A binder for this site had to solve a mixed chemical problem: acidic side chains lay among aliphatic and aromatic ones, and covering the greasy surface risked stripping water from carboxylates that would then need new partners. The target was a bacterial protein containing a Phage-Barnase-EndoU-ColicinE5/D-RelE like nuclease 3 domain, and the binder was a nanobody. All structures and outcomes here are computational predictions, not measurements, and would need experimental testing.

Target sequence: MAGYYDEILGIVEYPNHVIKGYEGALIALGKAEKERFIAVVYKEINGDDGFIITAYFTSKVKLEREVILWQRQE

Starting nanobody: QVQLQESGGGLVQPGGSLRLSCAASGFTISTYNLRWYRQAPGEEREFVAFIKRLFGGTNYADSVKGRFTISRDNGKNTLYLQMNSLKPEDTAVYFCVASTFTSGSSWGQGTQVTVSS

Predicted structure:
């Protein structure tokens, strides 16, 4: 994901979906080309503390199998 | 250029109610964590209420639980604080604050609330 820093931050700030990750992590999904998502795994801790753990393109997210915590209204 | 403008402060009797507004510009209000803080003369700023970005979960200082309600109207891009059963101890300047872990904090100018007989 080198060179996508601004896109990654934008996805965390206003995602298409947020799904539950492992061990208290969140996964922000941003729509990408060709029916892919950019997935950004992150944690938010105590108010405004937080950090991005990793980010990657994926076509393997099946939203019907995920715990959706938030999604954008269209 | 996140901008916040509070309004709705004023003088109110003990036991009365007041609703503060915080109009946001330069960002979409639901994408930021939002807080109310207050500061009485000679005191440090005190946390009052919180509403979580995106999810909308809320949290309150113990001193205001059951009396104050934080909410937002995403259509008007505005944060609110409904204050009921006001006490003289609630007298302070009230500030709205917007922040995320990917951005710093932005503070409004404050609005005075005075609770007095």
């Amino acid at each position: 994901m080198a060179g996508y820093y601004d896109e990654i931050l934008g996805i965390v700030e206003y995602p298409n979906h947020v799904i539950k990750g492992y061990e208290g992590a969140l996964i922000a999904l941003g729509k990408a080309e060709k029916e892919r998502f950019i997935a950004v795994v992150y944690k938010e801790i105590n108010g405004d503390d937080g950090f991005i753990i990793t980010a990657y393109f994926t076509s393997k997210v099946k939203l019907e199998r995920e715990v959706i915590l938030w999604q954008r209204q269209e | 250029q996140v901008q916040l403008q509070e309004s709705g402060g004023g003088l109110v009797q003990p036991g009365g109610s007041l609703r503060l507004s915080c109009a946001a510009s330069g960002f979409t209000i639901s994408t930021y964590n939002l807080r109310w803080y207050r500061q009485a003369p000679g005191e440090e700023r005190e946390f009052v209420a919180f509403i979580k970005r995106l999810f909308g979960g809320t949290n309150y200082a113990d001193s205001v639980k059951g009396r104050f309600t934080i909410s937002r109207d995403n259509g008007k891009n505005t944060l609110y604080l409904q204050m009921n059963s006001l006490k003289p101890e609630d007298t302070a300047v009230y500030f709205c604050v917007a922040s995320t872990f990917t951005s710093g904090s932005s503070w409004g100018q404050g609005t005075q609330v005075t609770v007095s007989s």

Numbering runs sequentially along each chain, not by an antibody scheme. Every substitution was made in the nanobody and judged against the current lead, the best design up to that point.

## Step 1: Y32W

Y32, in CDR1, had no consistent contact with the target. Y32W was superior by the score and became the current lead. The indole lay against target E13 and hydrogen-bonded to it, and binder S103 gained a bond to E13 too. The larger ring probably brought a donor within reach of this acid.

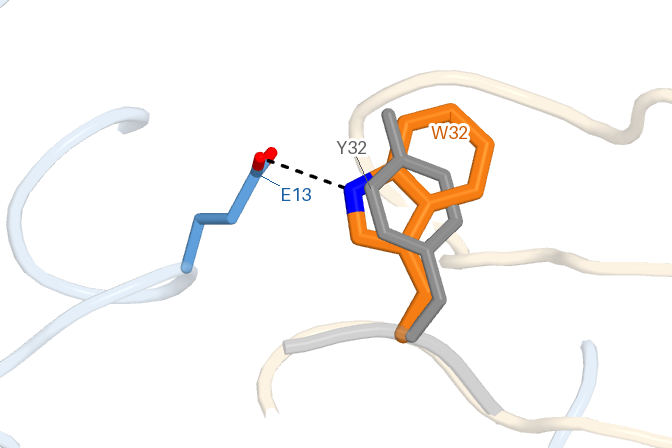
Y32W beside target E13, with the old side chain gray, the new one orange and target residues blue. Here and below, any dashes link polar atoms that lie close in one sampled model; only those that persist from model to model count as bonds in the text.

## Step 2: L54F

In CDR2, L54 rested on target P15 and W70, with a backbone hydrogen bond to W70. L54F was predicted to bind more weakly. The ring additionally reached target V18, but the backbone bond disappeared, as did bonds from binder W32 and R53 to target E13. The extra bulk may have displaced neighbouring residues.

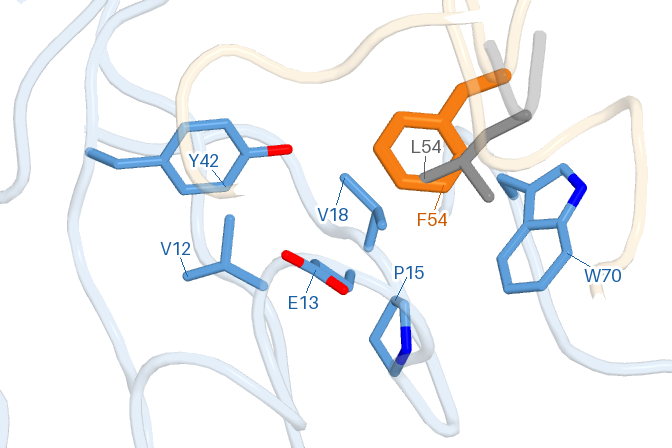
L54F with target V12, E13, P15, V18, Y42 and W70.

## Step 3: R35Y+R53K+F55W

R35, in CDR1, formed a salt bridge with target D48. In CDR2, R53 paired with target E44 and bonded to the backbone of V12 and E13, while F55 covered V18, L26, L69 and W70. The combination was far inferior by the score. No reliable bound arrangement emerged, so blame could not be assigned, although losing both arginines was a plausible cause.

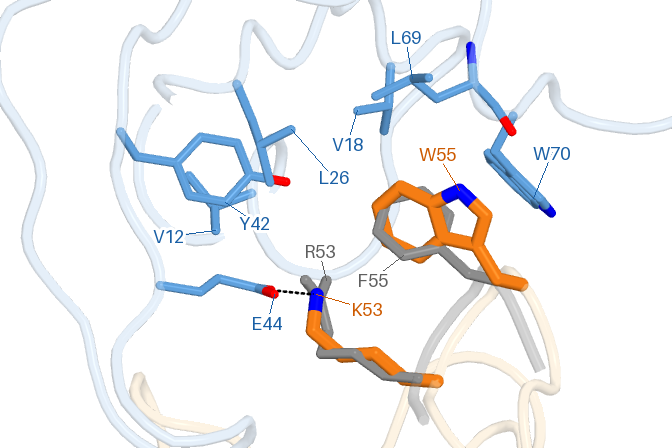
F55W and R53K with target V12, V18, L26, Y42, E44, L69 and W70.

## Step 4: T100S

T100, in CDR3, only grazed target E13. Weaker binding was predicted for T100S, and the lead stood. Serine did form a hydrogen bond to E13, so the contacts left the decline unexplained.

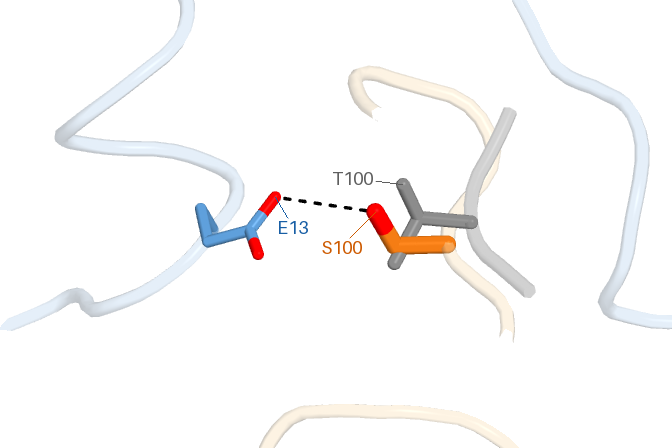
T100S beside target E13.

## Step 5: R35Q

This step changed only R35, the salt-bridge partner of target D48. R35Q was predicted to bind far more weakly, and its placement on the target was uncertain. Glutamine can donate hydrogen bonds but is neutral, suggesting that D48 needed a positive partner. Such a loss could also have accounted for step 3.

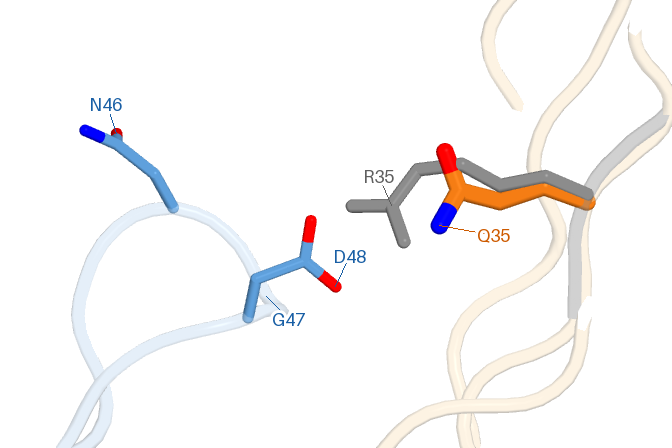
R35Q, laid onto the earlier design's pose, with target N46, G47 and D48.

## Step 6: F50L

F50, at the base of CDR2, brushed target G47. F50L proved inferior by the score. Leucine made no lasting contact, and binder K52 lost its salt bridge to target E44. A broad ring may have filled this edge of the interface better.

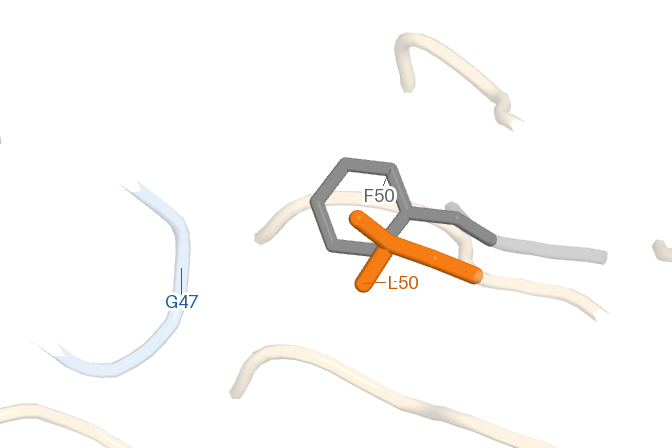
F50L beside target G47.

## Step 7: S99W+T100S+F101W

In CDR3, S99 hydrogen-bonded to target D48, T100 skimmed E13, and F101 sat against V12, Y42, E44, D49, G50 and F51. The triple substitution was predicted to bind far more tightly and became the current lead.

W99 lay along target D48 and D49 and bonded to the D48 backbone, while S100 bonded to E13. W101 kept most of the old contacts, touched I52, and bonded to E44 and, through the backbone, to E13. Binder N33 also gained a bond to target E44, and R35 one to the N46 backbone, though W32 and S103 let go of E13. Indoles offer both a wide face and a donor, which probably suited this greasy, acidic surface, but this step could not divide the credit.

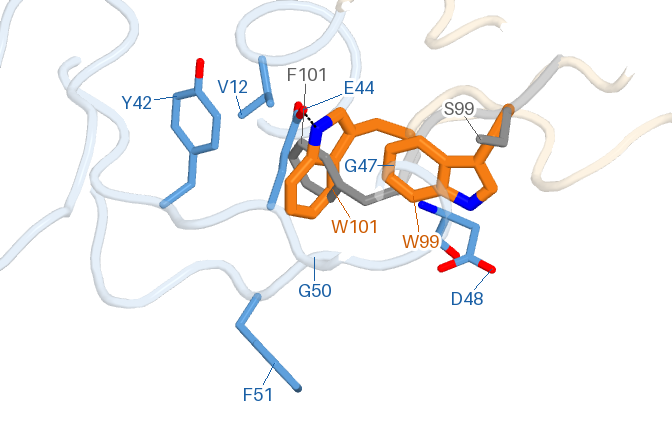
F101W and S99W, with the old binder laid onto the new pose, near target V12, Y42, E44, G47, D48, G50 and F51.

## Step 8: L54I

L54 still lay on target P15 and W70 and held its backbone bond to W70. L54I was far inferior by the score. Isoleucine touched the same residues but lacked the bond. Branching next to the backbone may have strained the loop; together with step 2, this suggested a need for leucine's particular shape.

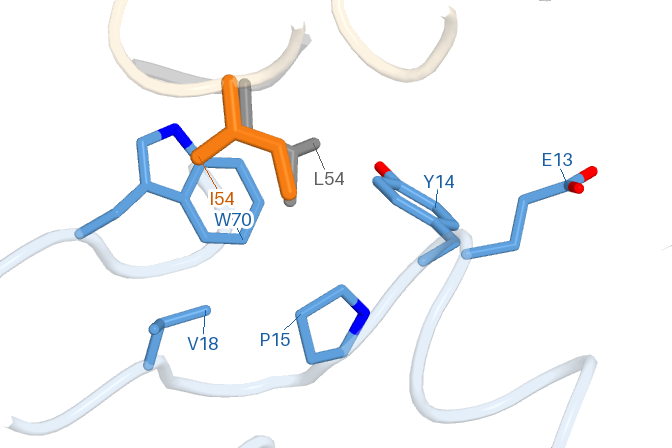
L54I with target E13, Y14, P15, V18 and W70.

## Step 9: F50W

By now F50 rested against target G47. F50W left the score essentially unchanged and was not adopted. The indole extended to target N46 and binder W101 gained contact with E13, but the bridge from binder K52 to target E44 was lost. These effects may have cancelled.

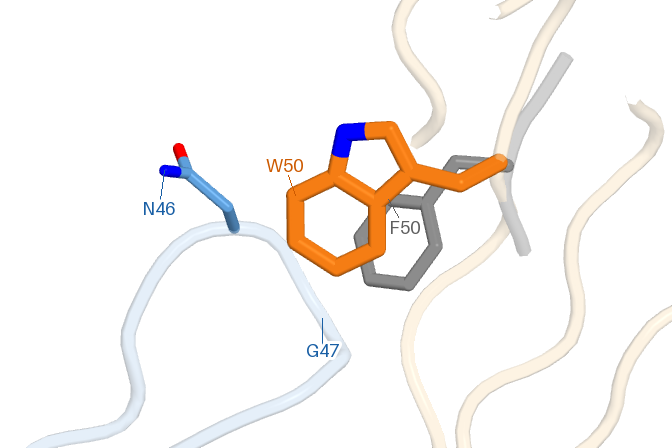
F50W with target N46 and G47.

## Step 10: W99S

This reversion replaced W99, which covered target D48 and D49 and bonded to the D48 backbone. Predicted binding became far weaker. Serine still bonded to D48 but did not reach D49; binder N33 switched from target E44 to D48, and R35 lost its bond to N46. W99 therefore mattered in its own right, probably by covering this target loop and positioning its own neighbours.

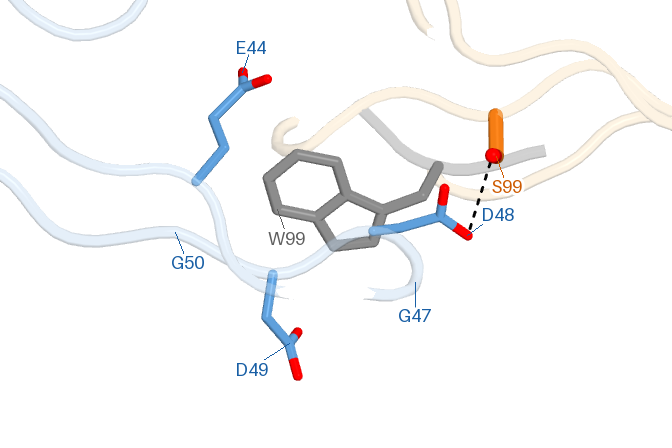
W99S with target E44, G47, D48, D49 and G50.

## Step 11: R35K+F55W

R35 paired with target D48, touched G47 and bonded to the N46 backbone; F55 covered target V18, L26, L69 and W70. The pair was superior by the score and became the current lead. Lysine preserved the salt bridge and backbone bond, tryptophan met the same hydrophobic residues, and binder R53 gained a bond to target Y42. Fuller coverage with the charge retained may explain the gain, though neither substitution was tested alone. F55W was evidently acceptable in this setting, despite step 3.

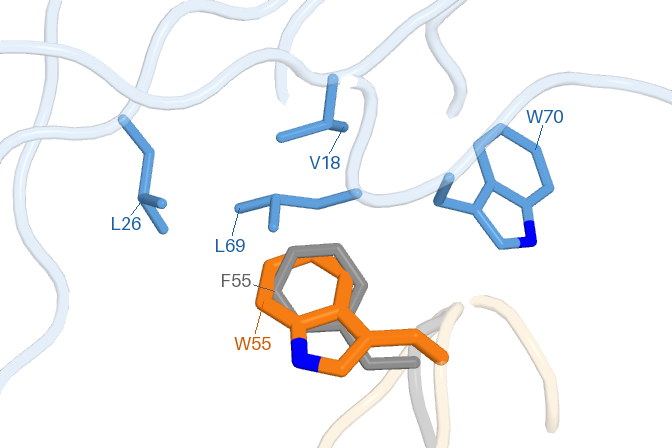
F55W with target V18, L26, L69 and W70.

## Step 12: N33Q+T102Q

N33, in CDR1, bonded to target E44 and the G47 backbone. T102, in CDR3, touched target L9 and held E13 through side-chain and backbone bonds. Together the substitutions were predicted to bind far more weakly. Q33 lost both bonds, Q102 kept only its backbone bond, and the links from binder K52 to target E44 and from R53 to Y42 vanished. Glutamine was probably too long at one or both positions.

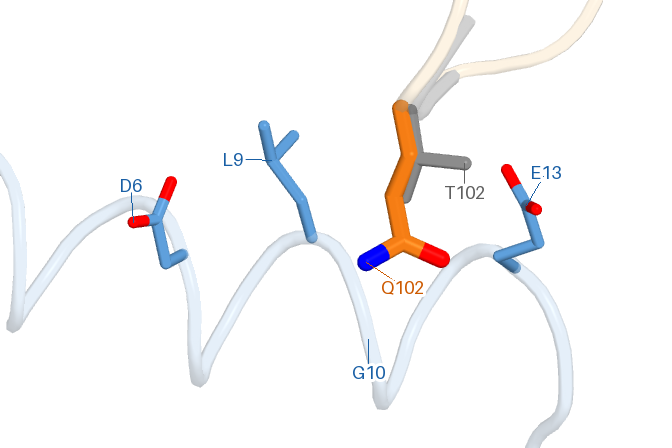
T102Q with target D6, L9, G10 and E13.

## Step 13: R53L+L54M

R53 tied together target E44, Y42 and the backbone of V12 and E13, while L54 lay on P15 and W70. By the score this variant was far inferior, and it gave no trustworthy complex. Leucine could supply neither the charge nor the donors of arginine, a likely cause, though methionine at the shape-sensitive position 54 may have contributed.

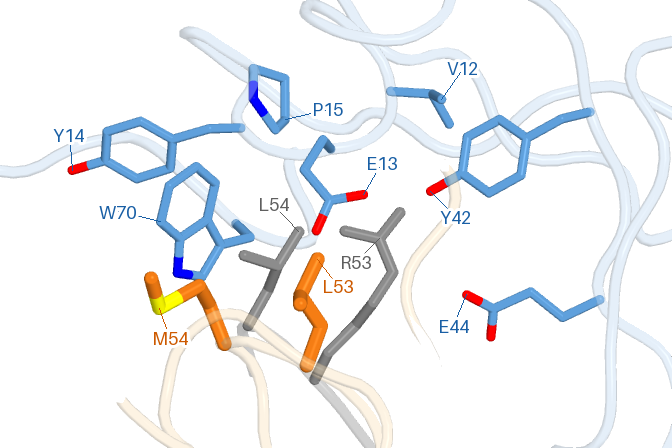
L54M and R53L with target V12, E13, Y14, P15, Y42, E44 and W70.

## Step 14: K52H+W101F

K52 formed a salt bridge with target E44. W101 bonded to E44 and E13 while contacting V12, Y42 and G50 to I52. Much weaker binding was predicted for the pair. Histidine kept a hydrogen bond to E44 without the ion pair, and phenylalanine lost both bonds and the I52 contact. Binder R53 also released target Y42. Poorer pairing around E44 was a plausible explanation, but the substitutions could not be separated.

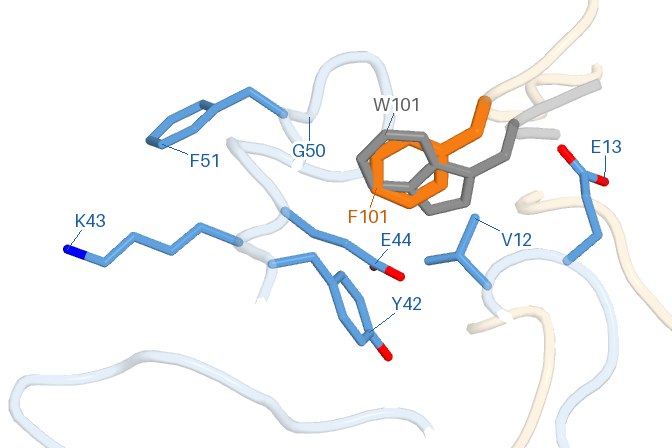
W101F with target V12, E13, Y42, K43, E44, G50 and F51.

## Step 15: F50Y+K52W

F50 touched target G47, and K52 paired with target E44. This variant was inferior by the score. Tyrosine shifted to N46 and tryptophan merely lay against E44, while the bonds from binder R53 to target Y42 and from S100 to E13 disappeared. Covering the acid with a neutral ring may have been unfavorable.

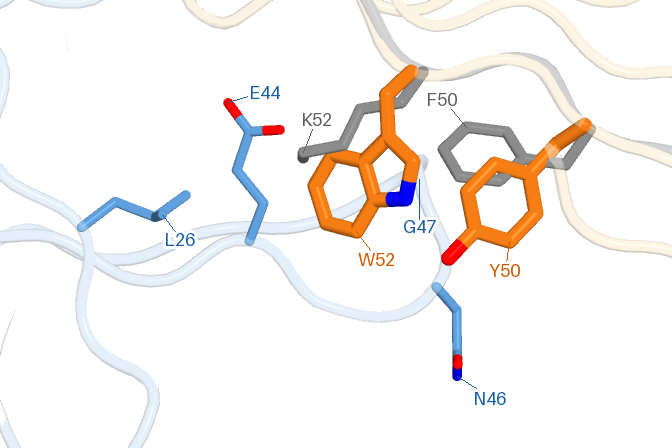
K52W and F50Y with target L26, E44, N46 and G47.

## Step 16: T31V+K35Y+S100G

T31, in CDR1, leaned on target Y14, K35 engaged N46, G47 and D48, and S100 bonded to E13. The variant was predicted to bind far more weakly and could not be placed with confidence. Losing the charge at position 35 fitted steps 3 and 5, although the other substitutions might also have hurt.

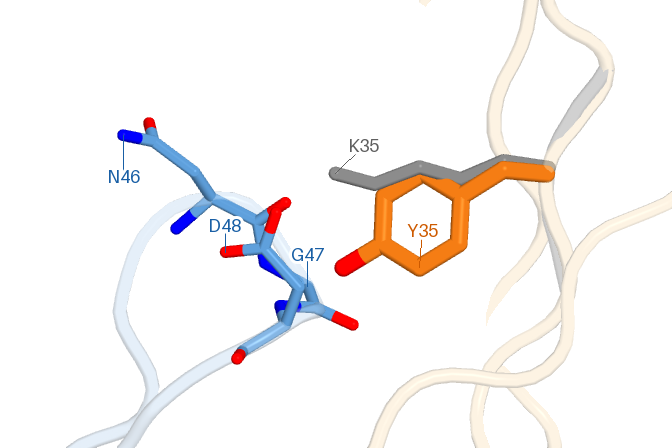
K35Y, laid onto the earlier design's pose, with target N46, G47 and D48.

## Step 17: K35T+S100K

K35 supplied the salt bridge to target D48, and S100 a hydrogen bond to target E13. The result was far inferior by the score. Threonine scarcely reached N46 and G47, and lysine lay on E13 without forming a salt bridge. Binder Y37 picked up a bond to D48, but apparently neither that nor the relocated charge could replace K35.

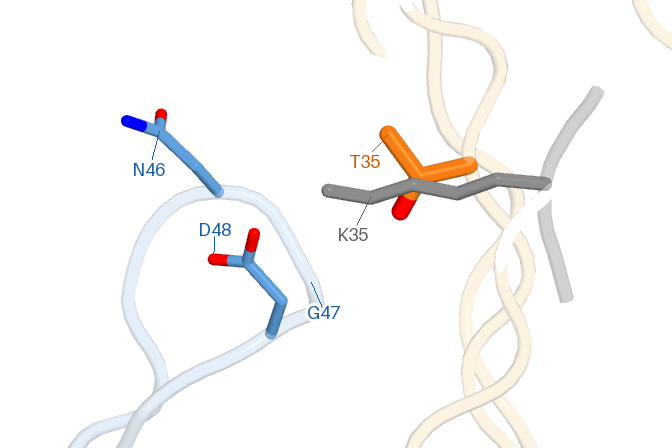
K35T with target N46, G47 and D48.

## The resulting design

The best design was the lead from step 11, carrying Y32W+R35K+F55W+S99W+T100S+F101W. It was predicted to bind far more tightly than the starting nanobody, with a confidently modelled interface.

Final nanobody: QVQLQESGGGLVQPGGSLRLSCAASGFTISTWNLKWYRQAPGEEREFVAFIKRLWGGTNYADSVKGRFTISRDNGKNTLYLQMNSLKPEDTAVYFCVAWSWTSGSSWGQGTQVTVSS

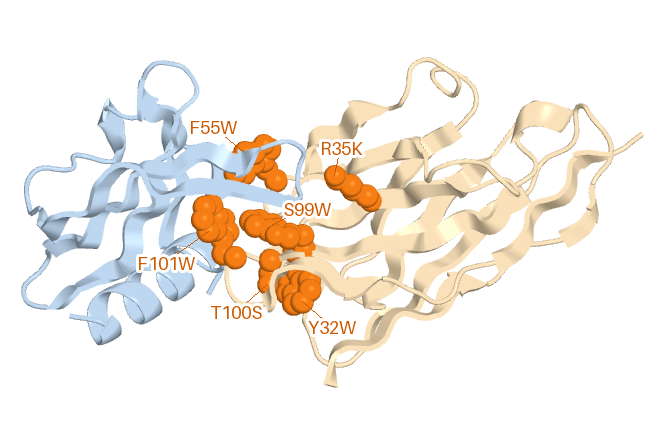
The whole final complex, with the target pale blue, the binder pale orange and side chains that differ from the start as orange spheres.

The predictions favored a long, positive side chain at binder position 35, facing target D48, and tryptophan at 99, lying along D48 and D49. These had the clearest support from single substitutions, along with leucine at 54 against target P15 and W70. W32 helped early but made no steady contact in the final model.

Evidence from combined substitutions favored surrounding target E44 with cations and donors, namely binder K52, R53, N33 and W101, with the last also covering target V12, Y42 and F51. It supported a large aromatic at binder 55 for the patch of V18, L26, L69 and W70, and a short polar residue at 102 beside E13. Position 50 accepted phenylalanine or tryptophan better than leucine.

The predictions argued against neutralizing position 35, reshaping 54, shrinking 99 or lengthening 33 and 102 together. Overall, they favored broad aromatic coverage that left the target's acids with well-placed partners.